The target is a phage protein with this sequence: MNYNVYCDESCHLEHDGINVMTLGAVWCSKEKVKVINSRIIEIKEKHGIYANAEIKWTKVSPSKLCLYSDIVDYFFSERDLHFRGLVIPDKGILNHDRFAQTHDDWYYKMYFDMLKAIFSPNDAYNIYIDIKDTHSYRKAQKLHEVCCNSAYDFSARIIKKIQPIRSHEVQIMQLVDILTGALGYRNRRFPETFSQSEAKKQLISQIQESSHYSLTQTTLYRESKVNLLVWESNK

The starting nanobody, numbered sequentially along its chain, is: QVQLVESGGGLVQAGGSLRLSCAASGSISDIIAMGWYRQAPGKQRELVAAINFLGGINYADSVKGRFTLSRDNAKNTVYLQMNSLKPEDTAVYYCNVELIRDYWGQGTQVTVSS

All structures and effects on binding here are computed, not measured, and may be mistaken.

## Mutant 1: I100F

I100, in the binder's CDR3, rests against target W106, M110, D113 and W231. With phenylalanine here, predicted binding is improved, and the mutant becomes the parent sequence. F100 keeps target W106, M110 and W231 and trades D113 for K109. A broad aromatic ring probably covers this largely hydrophobic patch better than a branched aliphatic chain.

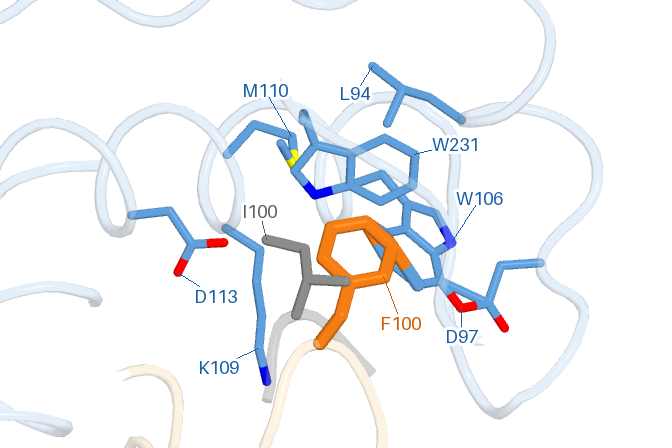
I100F near target W106, M110 and W231, with the old side chain gray, the new one orange and target residues blue. In every panel, a dashed line is a polar contact in that particular model; the text counts only contacts that most of the models share.

## Mutant 2: R101L

In the parent sequence, CDR3 residue R101 has no lasting contact with the target. Leucine leaves predicted binding about unchanged and is not kept. It does reach target F99, but this nonpolar contact seems to add little.

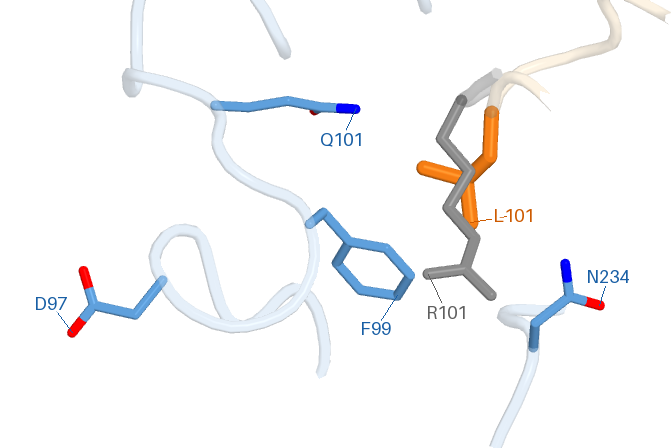
R101L with target D97, F99, Q101 and N234.

## Mutant 3: I51M+N52G+L99D

In CDR2, N52 hydrogen-bonds to the backbone of target S150 and A151 and lies against target Y152, which binder I51 only grazes. L99 in CDR3 brushes target N234. The mutant comes out far behind in the prediction and is dropped. No reliable binding pose emerges. Glycine cannot supply the side-chain hydrogen bonds of N52, a plausible cause, though the other substitutions may contribute.

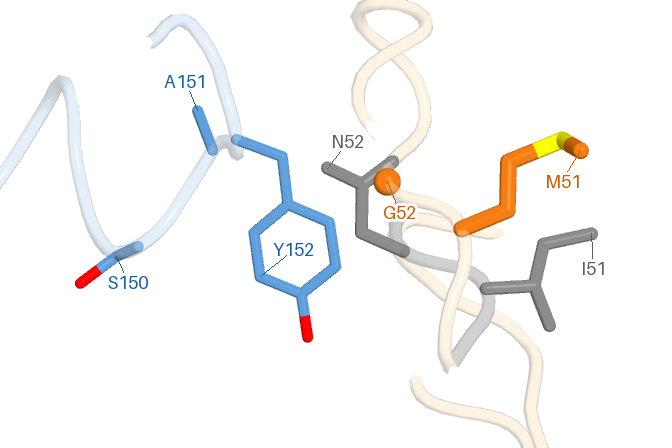
N52G and I51M beside target S150, A151 and Y152.

## Mutant 4: D30S+L54Y+F100L

D30 in CDR1 lightly touches target K116, and L54 in CDR2 sits against target F119, S120, P121 and A151. Binder F100 covers the patch around target W106. The predicted effect is strongly negative, so the parent sequence stays. The mutant has no dependable placement on the target. Two hydrophobic contacts are reshaped at once, and their effects cannot be separated.

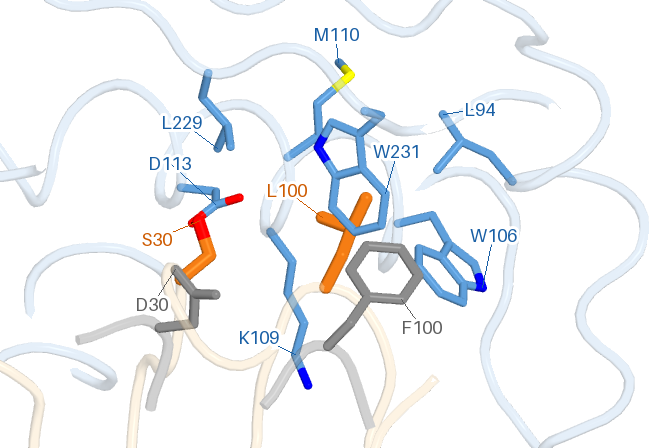
F100L and D30S, with target W106, K109, M110, D113 and W231.

## Mutant 5: F53L

The ring of F53 in CDR2 lies among target F112, K116, F119, S150 and A151. Leucine is predicted to be severely damaging and is discarded. This substitution alone leaves the complex without a convincing pose. Hydrophobicity is apparently not enough here: the site probably needs the size and flat face of a ring.

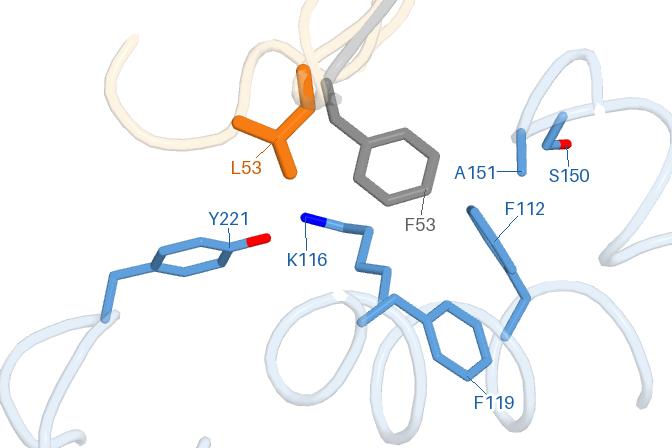
F53L laid onto the parent's pose, among target F112, K116, F119, S150 and A151.

## Mutant 6: D30S+I57V+F100I

Binder D30 and I57 (CDR2) make glancing contact with target K116 and Y152, respectively, while F100 meets target W106, K109, M110 and W231. The mutant is inferior by the score and is not carried forward. S30 hydrogen-bonds to target D113 and K116, V57 remains marginal, and binder R101 reaches target W106. I100 no longer meets target K109. Giving up the ring likely undoes the gain of mutant 1, although it is not isolated here.

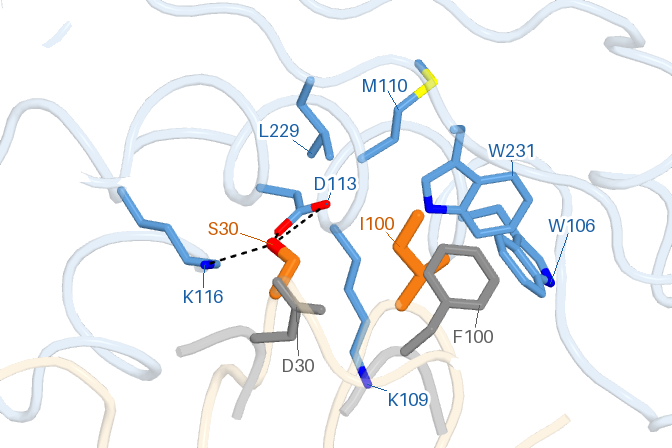
F100I and D30S near target W106, M110, D113, K116 and W231.

## Mutant 7: L54Y+G56K+F100L

Binder L54 contacts the target's F119–P121 loop and A151, G56 in CDR2 skims target Y152, and F100 occupies the target's W106 patch. Predicted binding is greatly reduced, and the parent sequence is retained. Y54 and K56 hydrogen-bond to the backbone of target A151 and Y152, respectively. However, binder residues 53 and 54 both lose target F119, L100 loses target W106, and binder D30 comes close to the like-charged target D113. The new polar contacts, including a salt bridge from binder D102 to target K109, apparently cannot replace the lost packing.

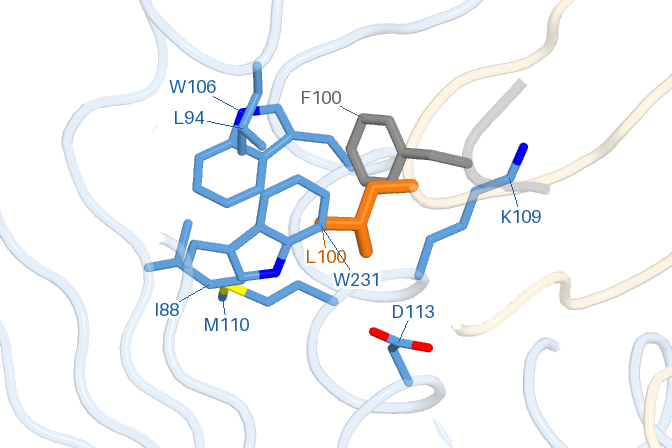
F100L with target W106, K109, M110, D113 and W231.

## Mutant 8: I32T+G56I+N58K

I32 in CDR1 leans on target F112 and K116. In CDR2, N58 lies against target Y152, which binder G56 hardly reaches. This combination comes out far ahead in the prediction and becomes the parent sequence.

T32 keeps target F112 and hydrogen-bonds to target K116, and binder D30 gains a backbone hydrogen bond to the same lysine. I56 and K58 both rest on target Y152. Threonine plausibly suits its mixed surroundings by offering both a methyl and a hydroxyl, while isoleucine supplies nonpolar surface that glycine lacks. No single substitution can be credited.

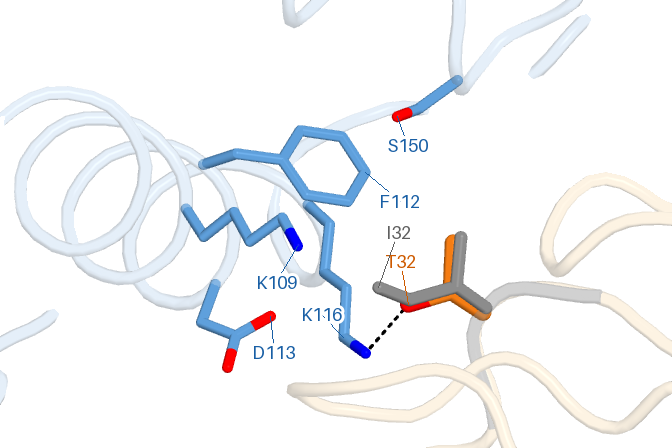
I32T beside target F112, D113 and K116.

## Mutant 9: I31V+F53Y+I56V

I31 in CDR1 just reaches target K116, binder F53 fills the site by target F112 and F119, and binder I56 lies on target Y152. By the score the mutant is markedly inferior, and it is set aside. Both valines keep their predecessors' contacts, Y53 loses only target S150, and binder F100 picks up target L94. These small shifts do not explain so large a decline.

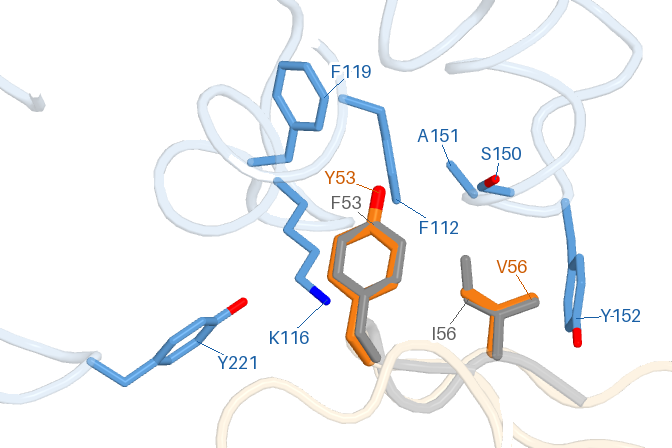
F53Y and I56V with target F112, K116, F119, A151 and Y152.

## Mutant 10: L54Y

Binder L54 nestles against target F119, S120, P121 and A151. Tyrosine has a large negative predicted effect and is not adopted. Y54 extends to target F112 and K116, hydrogen-bonding to the lysine's backbone. Binder F53 loses target F112, F119 and S150 and meets Y221 instead, and binder E98 forms a salt bridge with target K109. The larger ring seems to crowd its neighbor out of place, which may also have hurt mutants 4 and 7.

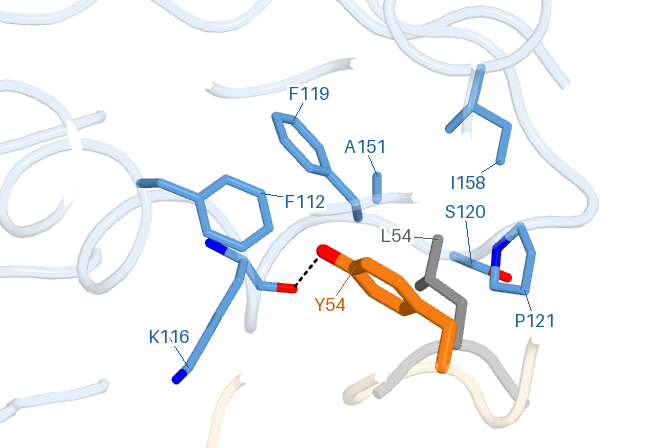
L54Y among target F112, K116, F119, P121 and A151.

## Mutant 11: A50G+F53Y+F100G

A50 in CDR2 grazes target Y152, while binder F53 and F100 cover the patches around target F112 and W106. The three substitutions are predicted to be highly damaging, leaving the parent sequence in place. G100 keeps only a faint contact with target K109. Y53 hydrogen-bonds to the backbone of target K116 but loses F119, S150 and A151. Binder D30 and T32 lose their bonds to that lysine, although binder K58 gains target F154. Disturbing both aromatic anchors probably loosens the whole interface.

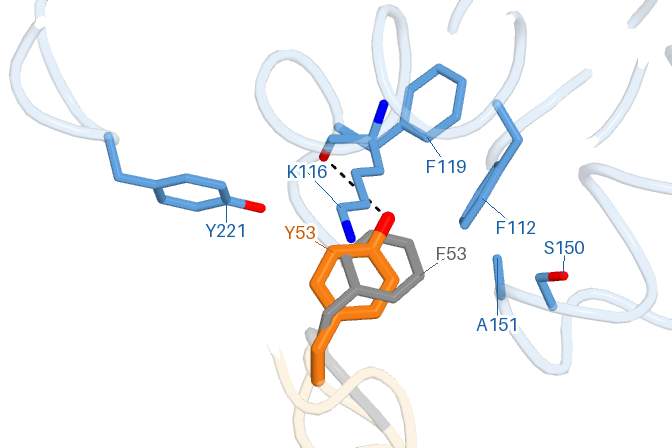
F53Y with target F112, K116, F119, S150 and A151.

## Mutant 12: I56R

Binder I56 rests on target Y152. With arginine, predicted binding is reduced, so isoleucine stays. R56 still lies on that tyrosine and hydrogen-bonds to its backbone, but it brings a positive charge near target R157. Binder F53 also loses target S150. Charge repulsion may outweigh the added bond.

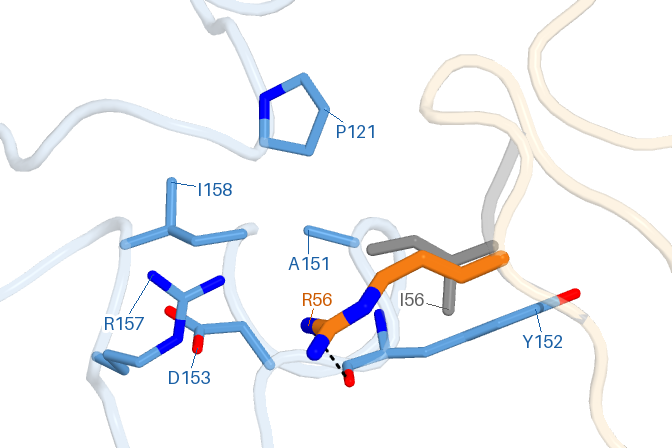
I56R near target Y152, D153 and R157.

## Mutant 13: D30N

Binder D30 now has a backbone hydrogen bond with target K116 and contacts target Y221. Asparagine is predicted to be tolerated, without a clear gain, and is not taken up. N30 keeps the backbone bond and adds hydrogen bonds to target D113 and K116, while losing Y221. The exchange may simply balance out, and the negative charge appears dispensable.

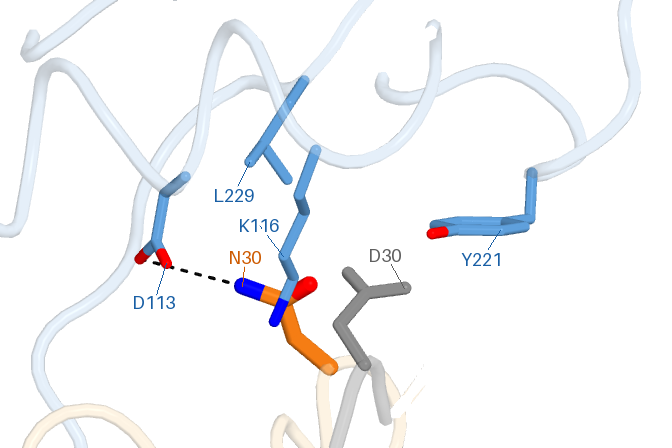
D30N with target D113, K116 and Y221.

## Mutant 14: L54Q

Glutamine replaces binder L54, which contacts target F119, S120, P121 and A151. The mutant falls far behind the parent sequence in the prediction and is dropped. Q54 retains only target P121, and binder F53 again loses target F119 and S150. A polar amide is probably a poor match for this mostly nonpolar surface. As with tyrosine, changing residue 54 also unsettles its neighbor.

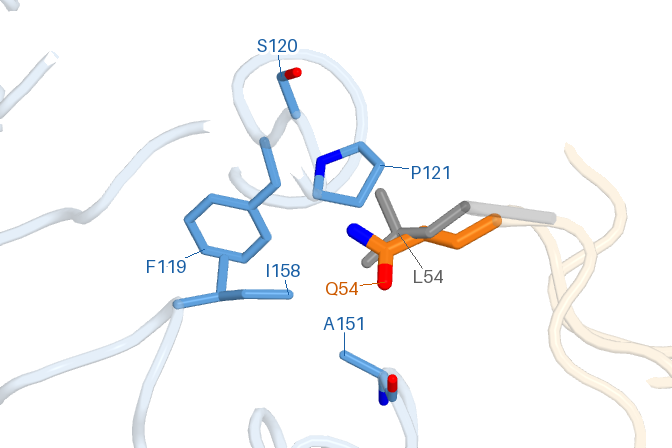
L54Q beside target F119, S120, P121 and A151.

## Mutant 15: D30S+L54R+I56G

Binder D30 contacts target K116 and Y221, L54 sits on the target's F119–P121 loop, and I56 lies on target Y152. Predicted binding is sharply reduced, and none of the substitutions is kept. The mutant settles into no trustworthy pose. A long, charged side chain at 54 is a likely culprit, given that position's sensitivity, but the loss of I56 could matter too.

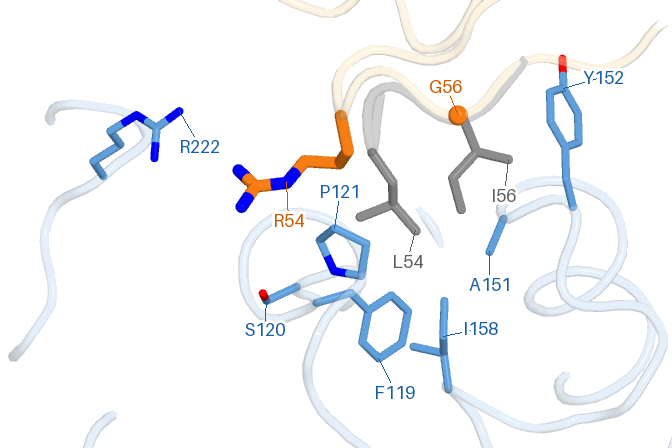
L54R and I56G laid onto the parent's pose, near target F119, P121, A151 and Y152.

## Mutant 16: F100W

Binder F100 touches target W106, K109, M110 and W231. Tryptophan comes out about level in the prediction, and phenylalanine is retained. W100 keeps both target tryptophans but loses K109 and M110. Its larger ring may compensate, suggesting that aromatic contact with the tryptophans matters more than the exact shape.

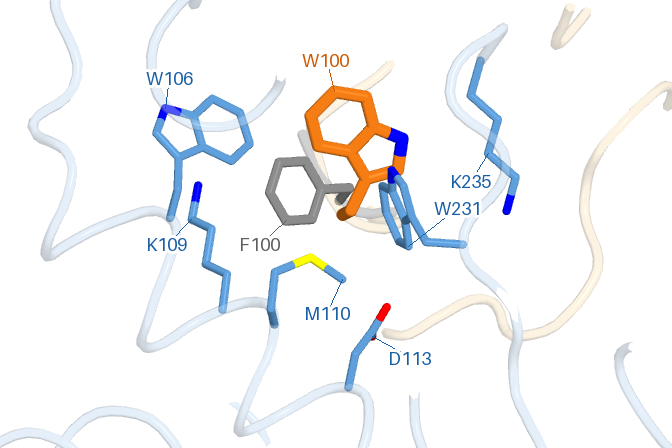
F100W with target W106, K109, M110 and W231.

## Mutant 17: F53Y

Binder F53, in contact with target F112, K116, F119, S150 and A151, gains a hydroxyl. The predicted effect is negative, and the parent sequence stands. Y53 loses target F119 and A151, while binder I56 picks up target P121 and binder F100 picks up target R98. The hydroxyl probably keeps the ring from seating well in this largely nonpolar site. The decline is smaller than in mutants 9 and 11, so their other substitutions likely added to the damage.

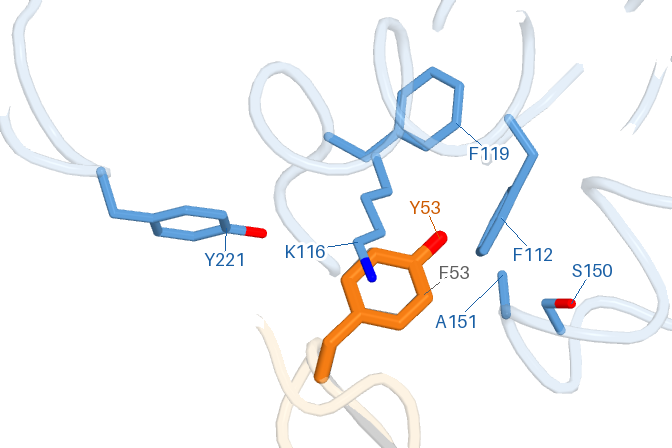
F53Y among target F112, K116, F119, S150 and A151.

## What the predictions favor

The best design is mutant 8, which carries I32T+G56I+N58K+I100F and comes out far ahead of the starting nanobody, with a confidently modelled interface. Its sequence is: QVQLVESGGGLVQAGGSLRLSCAASGSISDITAMGWYRQAPGKQRELVAAINFLGIIKYADSVKGRFTLSRDNAKNTVYLQMNSLKPEDTAVYYCNVELFRDYWGQGTQVTVSS

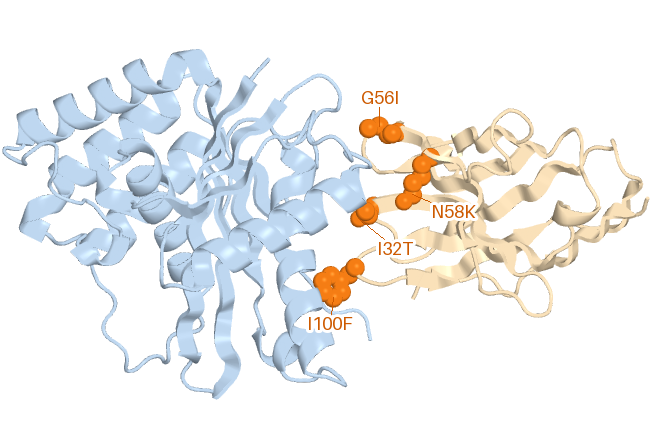
The final complex, with the target pale blue, the binder pale orange and side chains that differ from the start as orange spheres.

The predictions favor phenylalanine at binder position 53, against target F112 and F119, and leucine at 54, against the target's F119–P121 loop. Every replacement tried alone at either position reduces predicted binding. Binder position 100 does best with an aromatic ring, phenylalanine or tryptophan, facing target W106 and W231.

Around these anchors, the favored binder has N52 bonding to the backbone of target S150 and A151, T32 bonding to target K116, and I56 and K58 on target Y152. Most of the evidence for these residues comes from combined substitutions. Binder position 30 accepts aspartate or asparagine, and 101 accepts arginine or leucine.

The changes to avoid are a smaller or hydroxyl-bearing side chain at binder position 53, a bulky or polar one at 54, loss of the ring at 100, and a positive charge at 56 near target R157. In these predictions, extra hydrogen bonds do not make up for disturbed hydrophobic packing.